The target was an RNA helicase from Pseudomonas, possibly one domain of it: MTTDAKSVSDWMLAQIEKDGCLYQDDVVDHIVRAKSEVLLRENTEGNLVLGTTVLNAFKKLTPDSIVWVGPDKYWRWRVTEDEPGRNARG

The starting antibody Fv, numbered sequentially along each chain, was: VH: QVQLVQSGAEVKKPGASVKVSCKGSGYTFTDYYIHWVRQAPGQRLEWIGEIKPSNGRTKYNQKFKGRVTLTVDISASTAYMELSSLRSEDTAVYYCARAVYSGGLFGLDIWGQGTLVTVSS VL: DVVMTQSPLSLPVTPGEPASISCRSSQSYVVNVANSYLNWYLQKPGQSPQLLIYGGSNRASGVPDRFSGSGSGTDFTLKISRVEAEDVGVYYCMQYIGIQATFGQGTKVEIK

All structures and binding changes here were computed, and none was confirmed by measurement.

## Design 1

We began with heavy Tyr101 to Phe and heavy Phe106 to Thr. The tyrosine lay against target Lys18 and Asp19; the phenylalanine had no lasting contact. Against the target, this variant showed a predicted gain in affinity and became the parent.

Heavy Phe101 kept only the target Lys18 contact, while heavy Tyr33 and Ser102 gained hydrogen bonds to target Asp19. Removing the hydroxyl perhaps freed that aspartate for other partners, though neither substitution was tested alone.

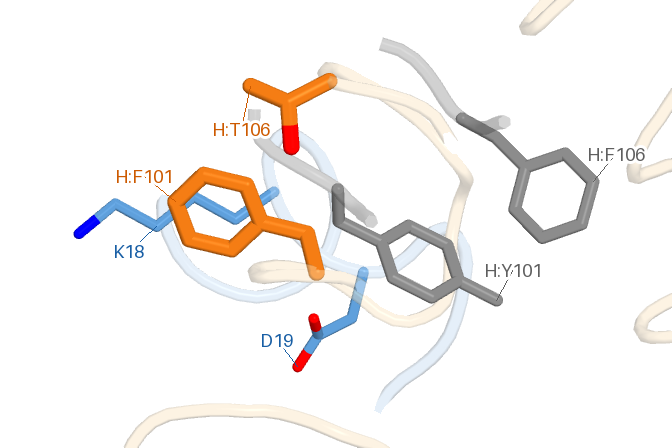
Heavy Tyr101 to Phe and Phe106 to Thr, with old side chains gray, new ones orange, and target Lys18 and Asp19 blue. Here and below, any dashes link polar atoms that lie close in one sampled model; a bond that most other predictions lack is treated as absent in the text.

## Design 2

Next came heavy Ser102 to Glu and heavy Leu105 to Phe. The serine's backbone bonded to target Asp19, and the leucine touched target Lys18. The variant was predicted to be less able to bind, so the parent stayed.

Neither new residue held a contact, and heavy Tyr33 lost its bond to target Asp19. An added carboxylate near that aspartate was plausibly repelled.

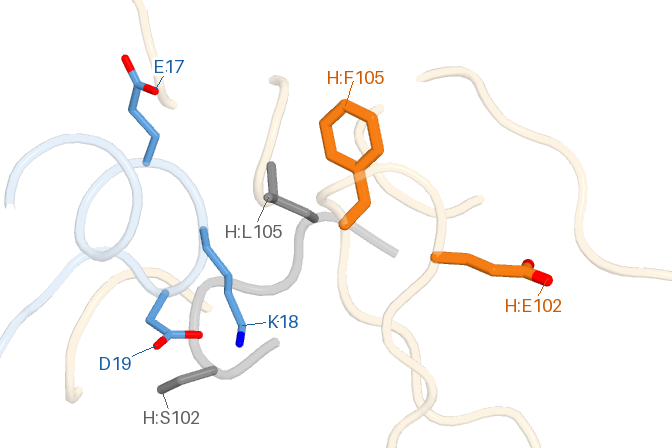
Heavy Ser102 to Glu and Leu105 to Phe, with target Glu17, Lys18 and Asp19.

## Design 3

This design combined heavy Tyr33 to Asn, heavy Val100 to Phe and light Gly98 to Leu. The tyrosine bonded to target Asp19, the valine had no regular partner, and the glycine grazed target Arg76. In predicted binding, this was an improvement, and all three were carried forward.

Light Leu98 rested on target Arg76 and Val79, probably filling empty space. Heavy Asn33 kept the bond to target Asp19, joined by heavy Lys52 and Lys59, while heavy Ser102 and Leu105 let go. The smaller asparagine may have admitted the lysines, but the credit could not be divided.

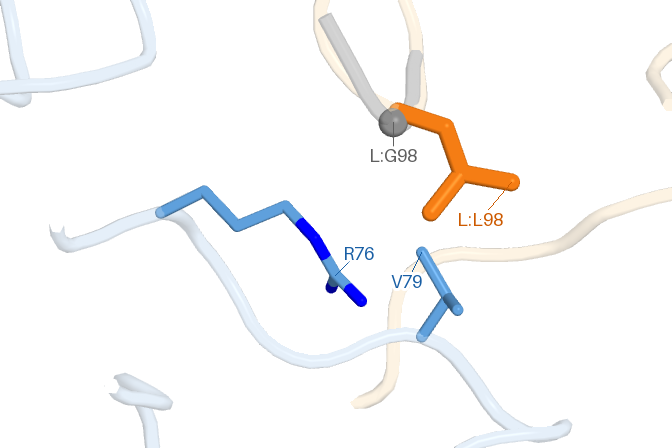
Light Gly98 to Leu, with target Arg76 and Val79.

## Design 4

Heavy Asn33 to Ser came with heavy Ala99 to Ser. Only the asparagine had engaged the target, at Asp19. Predicted affinity diminished versus the parent.

Neither serine made a stable contact. Serine was probably too short to reach the aspartate from heavy position 33.

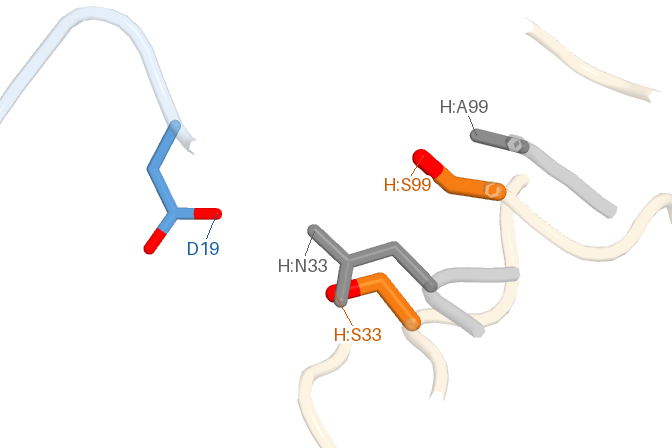
Heavy Asn33 to Ser and Ala99 to Ser, with target Asp19.

## Design 5

Then came heavy Ser102 to Ile and heavy Leu105 to Ala, at positions that no longer held the target. The computed result was a gain in affinity, giving us a new parent.

Both new residues stayed clear of the target, although light Ser28 now leaned on target Thr80 and light Tyr37 on target Gly20. The contacts offered no direct explanation.

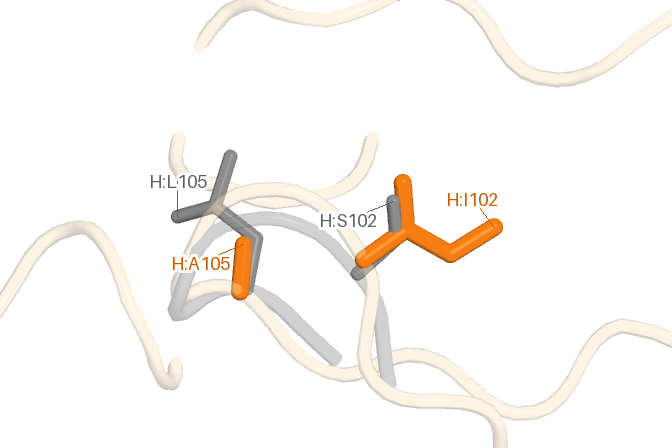
Heavy Ser102 to Ile and Leu105 to Ala, with no target residue close enough to draw.

## Design 6

Here we had heavy Asn33 to His, light Gln27 to His and light Ile99 to Phe. The asparagine bonded to target Asp19, the glutamine to target Glu81, and the isoleucine touched target Cys21 and Tyr74. The variant was predicted to be far less able to bind.

No reliable binding geometry emerged. The rings may have crowded snug sites, but that remained a guess.

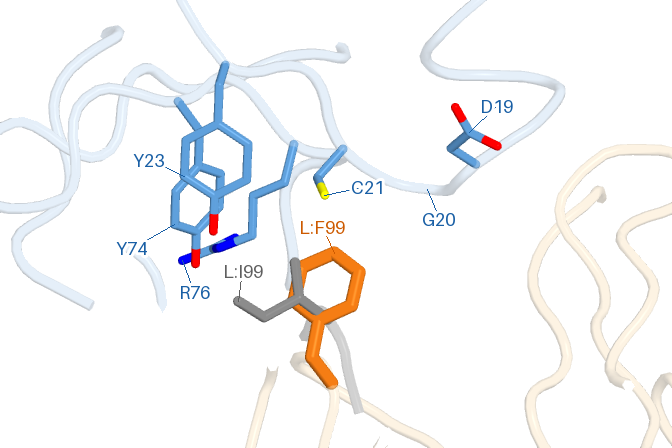
Light Ile99 to Phe, with target Asp19, Gly20, Cys21, Tyr23, Tyr74 and Arg76.

## Design 7

The heavy chain took Asp31 to Tyr, Arg57 to Met and Lys59 to Asn. The aspartate brushed target Lys18, the arginine touched target Tyr23 and salt-bridged Asp26, and the lysine met target Cys21 and the Asp19 backbone. In modelled binding, this was a large step backward.

The antibody could not be placed confidently. Removing two positive charges facing an acidic patch was a plausible cause.

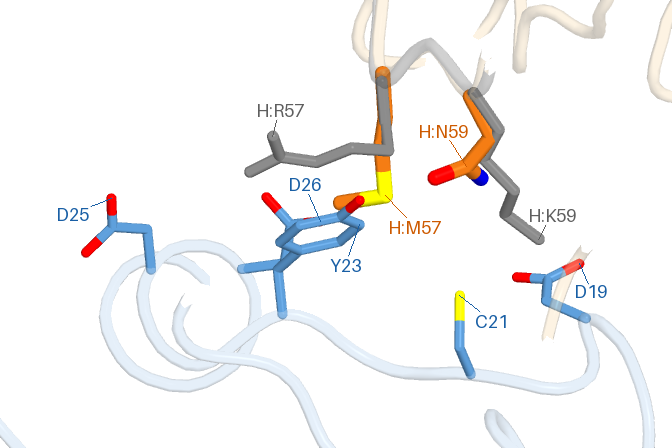
Heavy Arg57 to Met and Lys59 to Asn, laid onto the parent's pose, with target Asp19, Cys21, Tyr23, Asp25 and Asp26.

## Design 8

The light chain took Val30 to Ile and Tyr37 to Phe. The valine lay along target Arg78 through Thr80. The tyrosine touched target Gly20 and hydrogen-bonded to target Trp77 and the backbone of Ile16 and Glu17. Expected affinity fell below the parent's.

Isoleucine preserved the valine's contacts, but phenylalanine lost all those hydrogen bonds, pointing to the missing hydroxyl as the likelier cause.

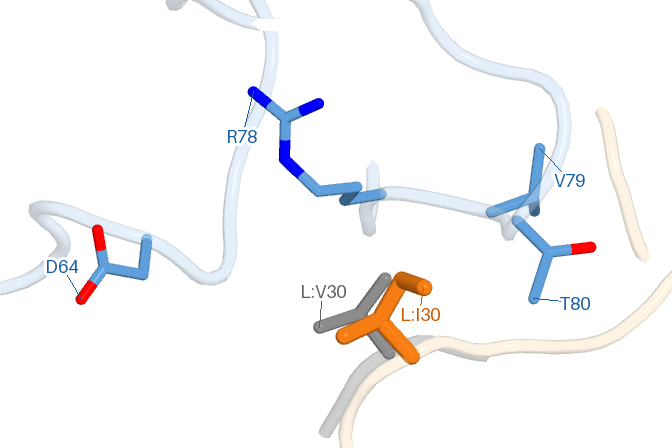
Light Val30 to Ile, with target Asp64, Arg78, Val79 and Thr80.

## Design 9

Heavy Lys52 to Asp accompanied light Val33 to Asn. The lysine bonded to target Gln15 and salt-bridged Asp19, despite sitting near target Lys18; the valine touched target Trp77. The prediction was a large loss in affinity.

Heavy Asp52 now faced target Asp19 with like charge, and light Asn33 and Val31 both came off target Trp77. Repulsion and lost hydrophobic packing probably both mattered.

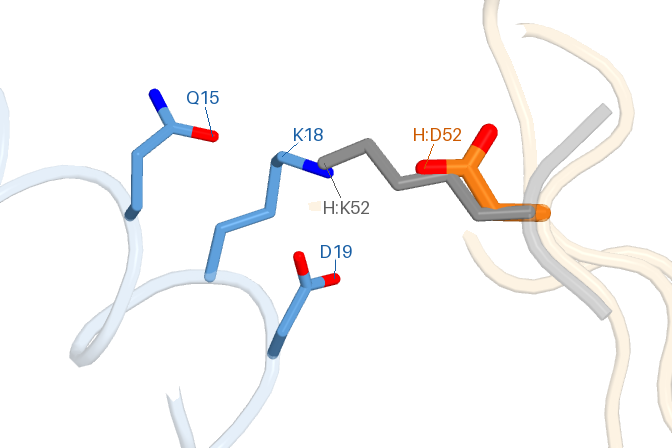
Heavy Lys52 to Asp, with target Gln15, Lys18 and Asp19.

## Design 10

Next were heavy Asn55 to Leu and heavy Phe101 to Val. The asparagine skimmed target Asp26, and the phenylalanine covered target Glu17 and Lys18. This pair was expected to leave the antibody much less able to bind.

Valine reached only target Lys18, and heavy Asn33, Lys52 and Lys59 all lost their bonds to target Asp19. The ring may have braced that polar network.

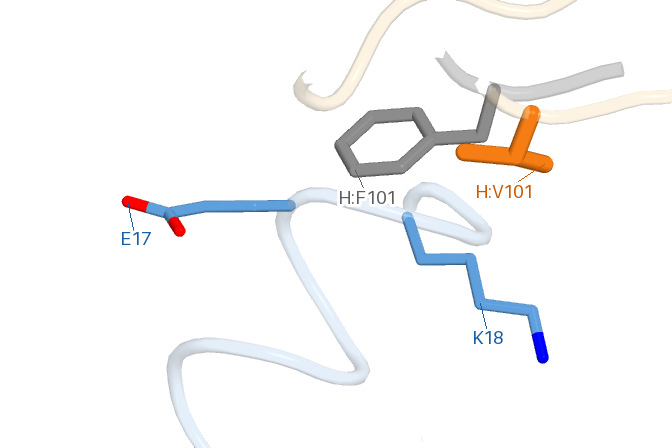
Heavy Phe101 to Val, with target Glu17 and Lys18.

## Design 11

Heavy Arg57 to Gln came with light Tyr96 to Val. The arginine engaged target Tyr23 and Asp26, and the tyrosine touched target Gly20. For predicted binding, this was a step backward.

Glutamine kept the packing but lost the salt bridge, and valine fell out of contact. A new bond from heavy Asn55 to target Asp26 apparently did not compensate.

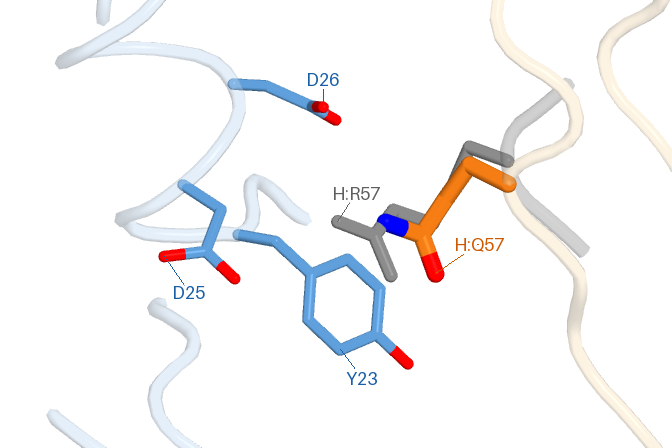
Heavy Arg57 to Gln, with target Tyr23, Asp25 and Asp26.

## Design 12

This design paired heavy Asp31 to Glu with light Tyr29 to Trp. The aspartate scarcely reached target Lys18, and the tyrosine rested on target Trp77. Computed affinity diminished sharply.

Both positions kept their contacts, leaving the size of the loss unexplained. The bulkier indole perhaps shifted the light chain, which lost packing at target Gly20 and Thr80.

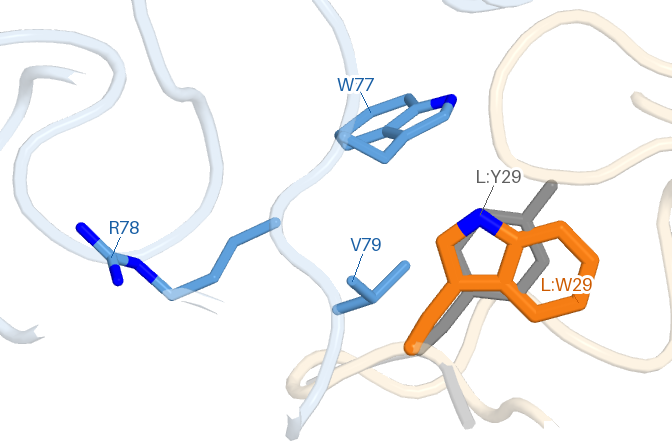
Light Tyr29 to Trp, with target Trp77, Arg78 and Val79.

## Design 13

Here the substitutions were heavy Asn33 to Gln, heavy Phe101 to Asp and light Ile99 to Arg. On the target, the asparagine met Asp19, the phenylalanine Glu17 and Lys18, and the isoleucine Cys21 and Tyr74. The variant showed a large predicted loss in affinity.

There was no trustworthy pose to inspect. Placing charges at two packing positions may have been costly.

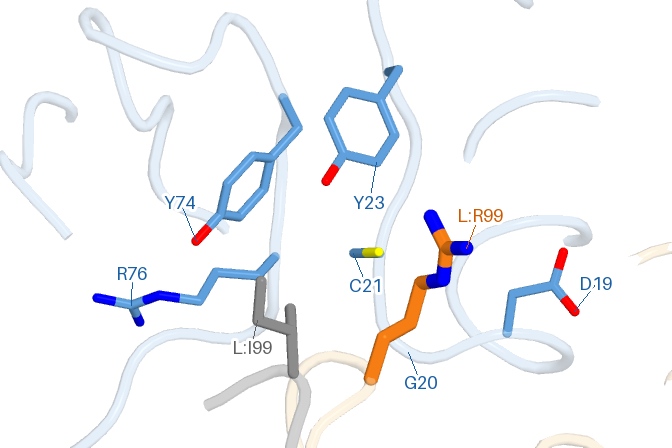
Light Ile99 to Arg, laid onto the parent's pose, with target Asp19, Gly20, Cys21, Tyr23, Tyr74 and Arg76.

## Design 14

Heavy Phe101 to Asn joined light Tyr37 to Lys and light Leu98 to Ile. On the target, the phenylalanine covered Glu17 and Lys18, the tyrosine linked Ile16, Glu17, Gly20 and Trp77, and the leucine touched Arg76 and Val79. The modelled antibody was far less able to bind.

Heavy Asn101 bonded to the target Lys18 backbone, but light Lys37 only grazed the surface, light Ile98 lost target Arg76, and heavy Asn33 released target Asp19. These losses probably added up.

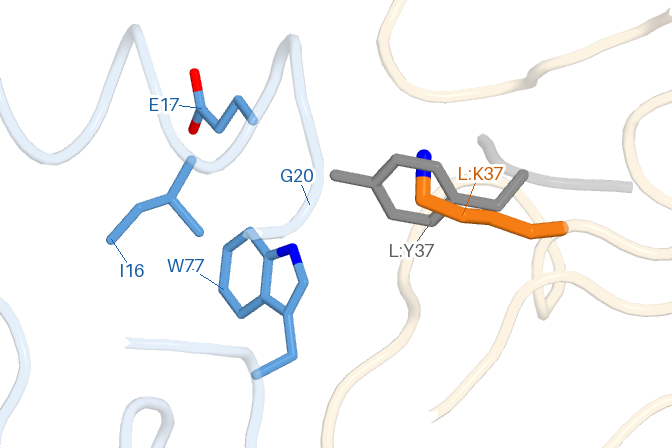
Light Tyr37 to Lys, with target Ile16, Glu17, Gly20 and Trp77.

## Design 15

Heavy Arg57 to Gln returned alongside heavy Phe101 to Tyr. The arginine held target Tyr23 and Asp26, the phenylalanine target Glu17 and Lys18. In predicted binding, this was a long step back from the parent.

A hydrogen bond replaced the salt bridge, tyrosine missed target Glu17, and heavy Asn33 lost target Asp19. As Design 1 had suggested, the hydroxyl may have disturbed that aspartate's surroundings.

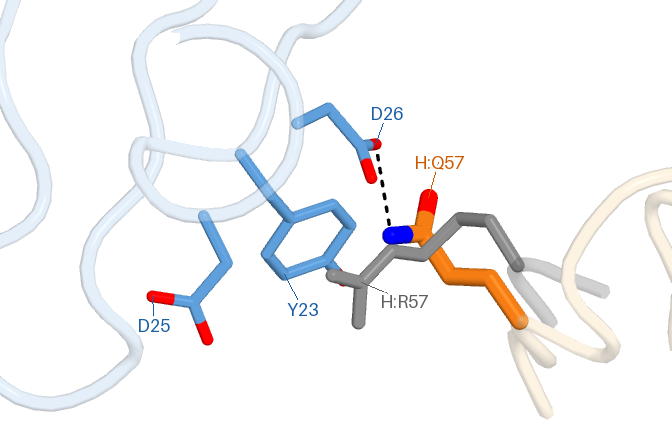
Heavy Arg57 to Gln, with target Tyr23, Asp25 and Asp26.

## What the predictions favored

The best was Design 5, predicted to bind far better than the start. It carried heavy Asn33, Phe100, Phe101, Ile102, Ala105 and Thr106, plus light Leu98: VH: QVQLVQSGAEVKKPGASVKVSCKGSGYTFTDYNIHWVRQAPGQRLEWIGEIKPSNGRTKYNQKFKGRVTLTVDISASTAYMELSSLRSEDTAVYYCARAFFIGGATGLDIWGQGTLVTVSS VL: DVVMTQSPLSLPVTPGEPASISCRSSQSYVVNVANSYLNWYLQKPGQSPQLLIYGGSNRASGVPDRFSGSGSGTDFTLKISRVEAEDVGVYYCMQYILIQATFGQGTKVEIK

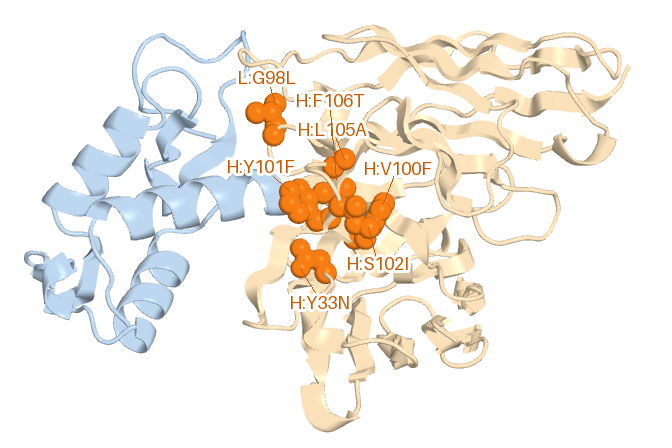
The final complex, with the target pale blue, the binder pale orange and substituted side chains as orange spheres.

Because substitutions always came in groups, the lessons remained inferences. On the heavy chain, the predictions favored hydrogen-bond donors and positive charges facing the target's acids: Asn33, Lys52 and Lys59 around target Asp19, and Arg57 at target Asp26. Heavy position 101 did best with a plain phenyl ring.

On the light chain, they favored backbone pairing from Ser28 and Val30 to target Thr80 and Arg78, and a hydroxyl-bearing Tyr37. Hydrophobic packing completed the fit: light Tyr29, Val31 and Val33 on target Trp77, light Ile97 and Leu98 on target Val79, and light Ile99 on target Cys21 and Tyr74.

They disfavored acids near target Asp19, giving up either salt bridge, and adding charge or larger rings at the light chain's packing positions.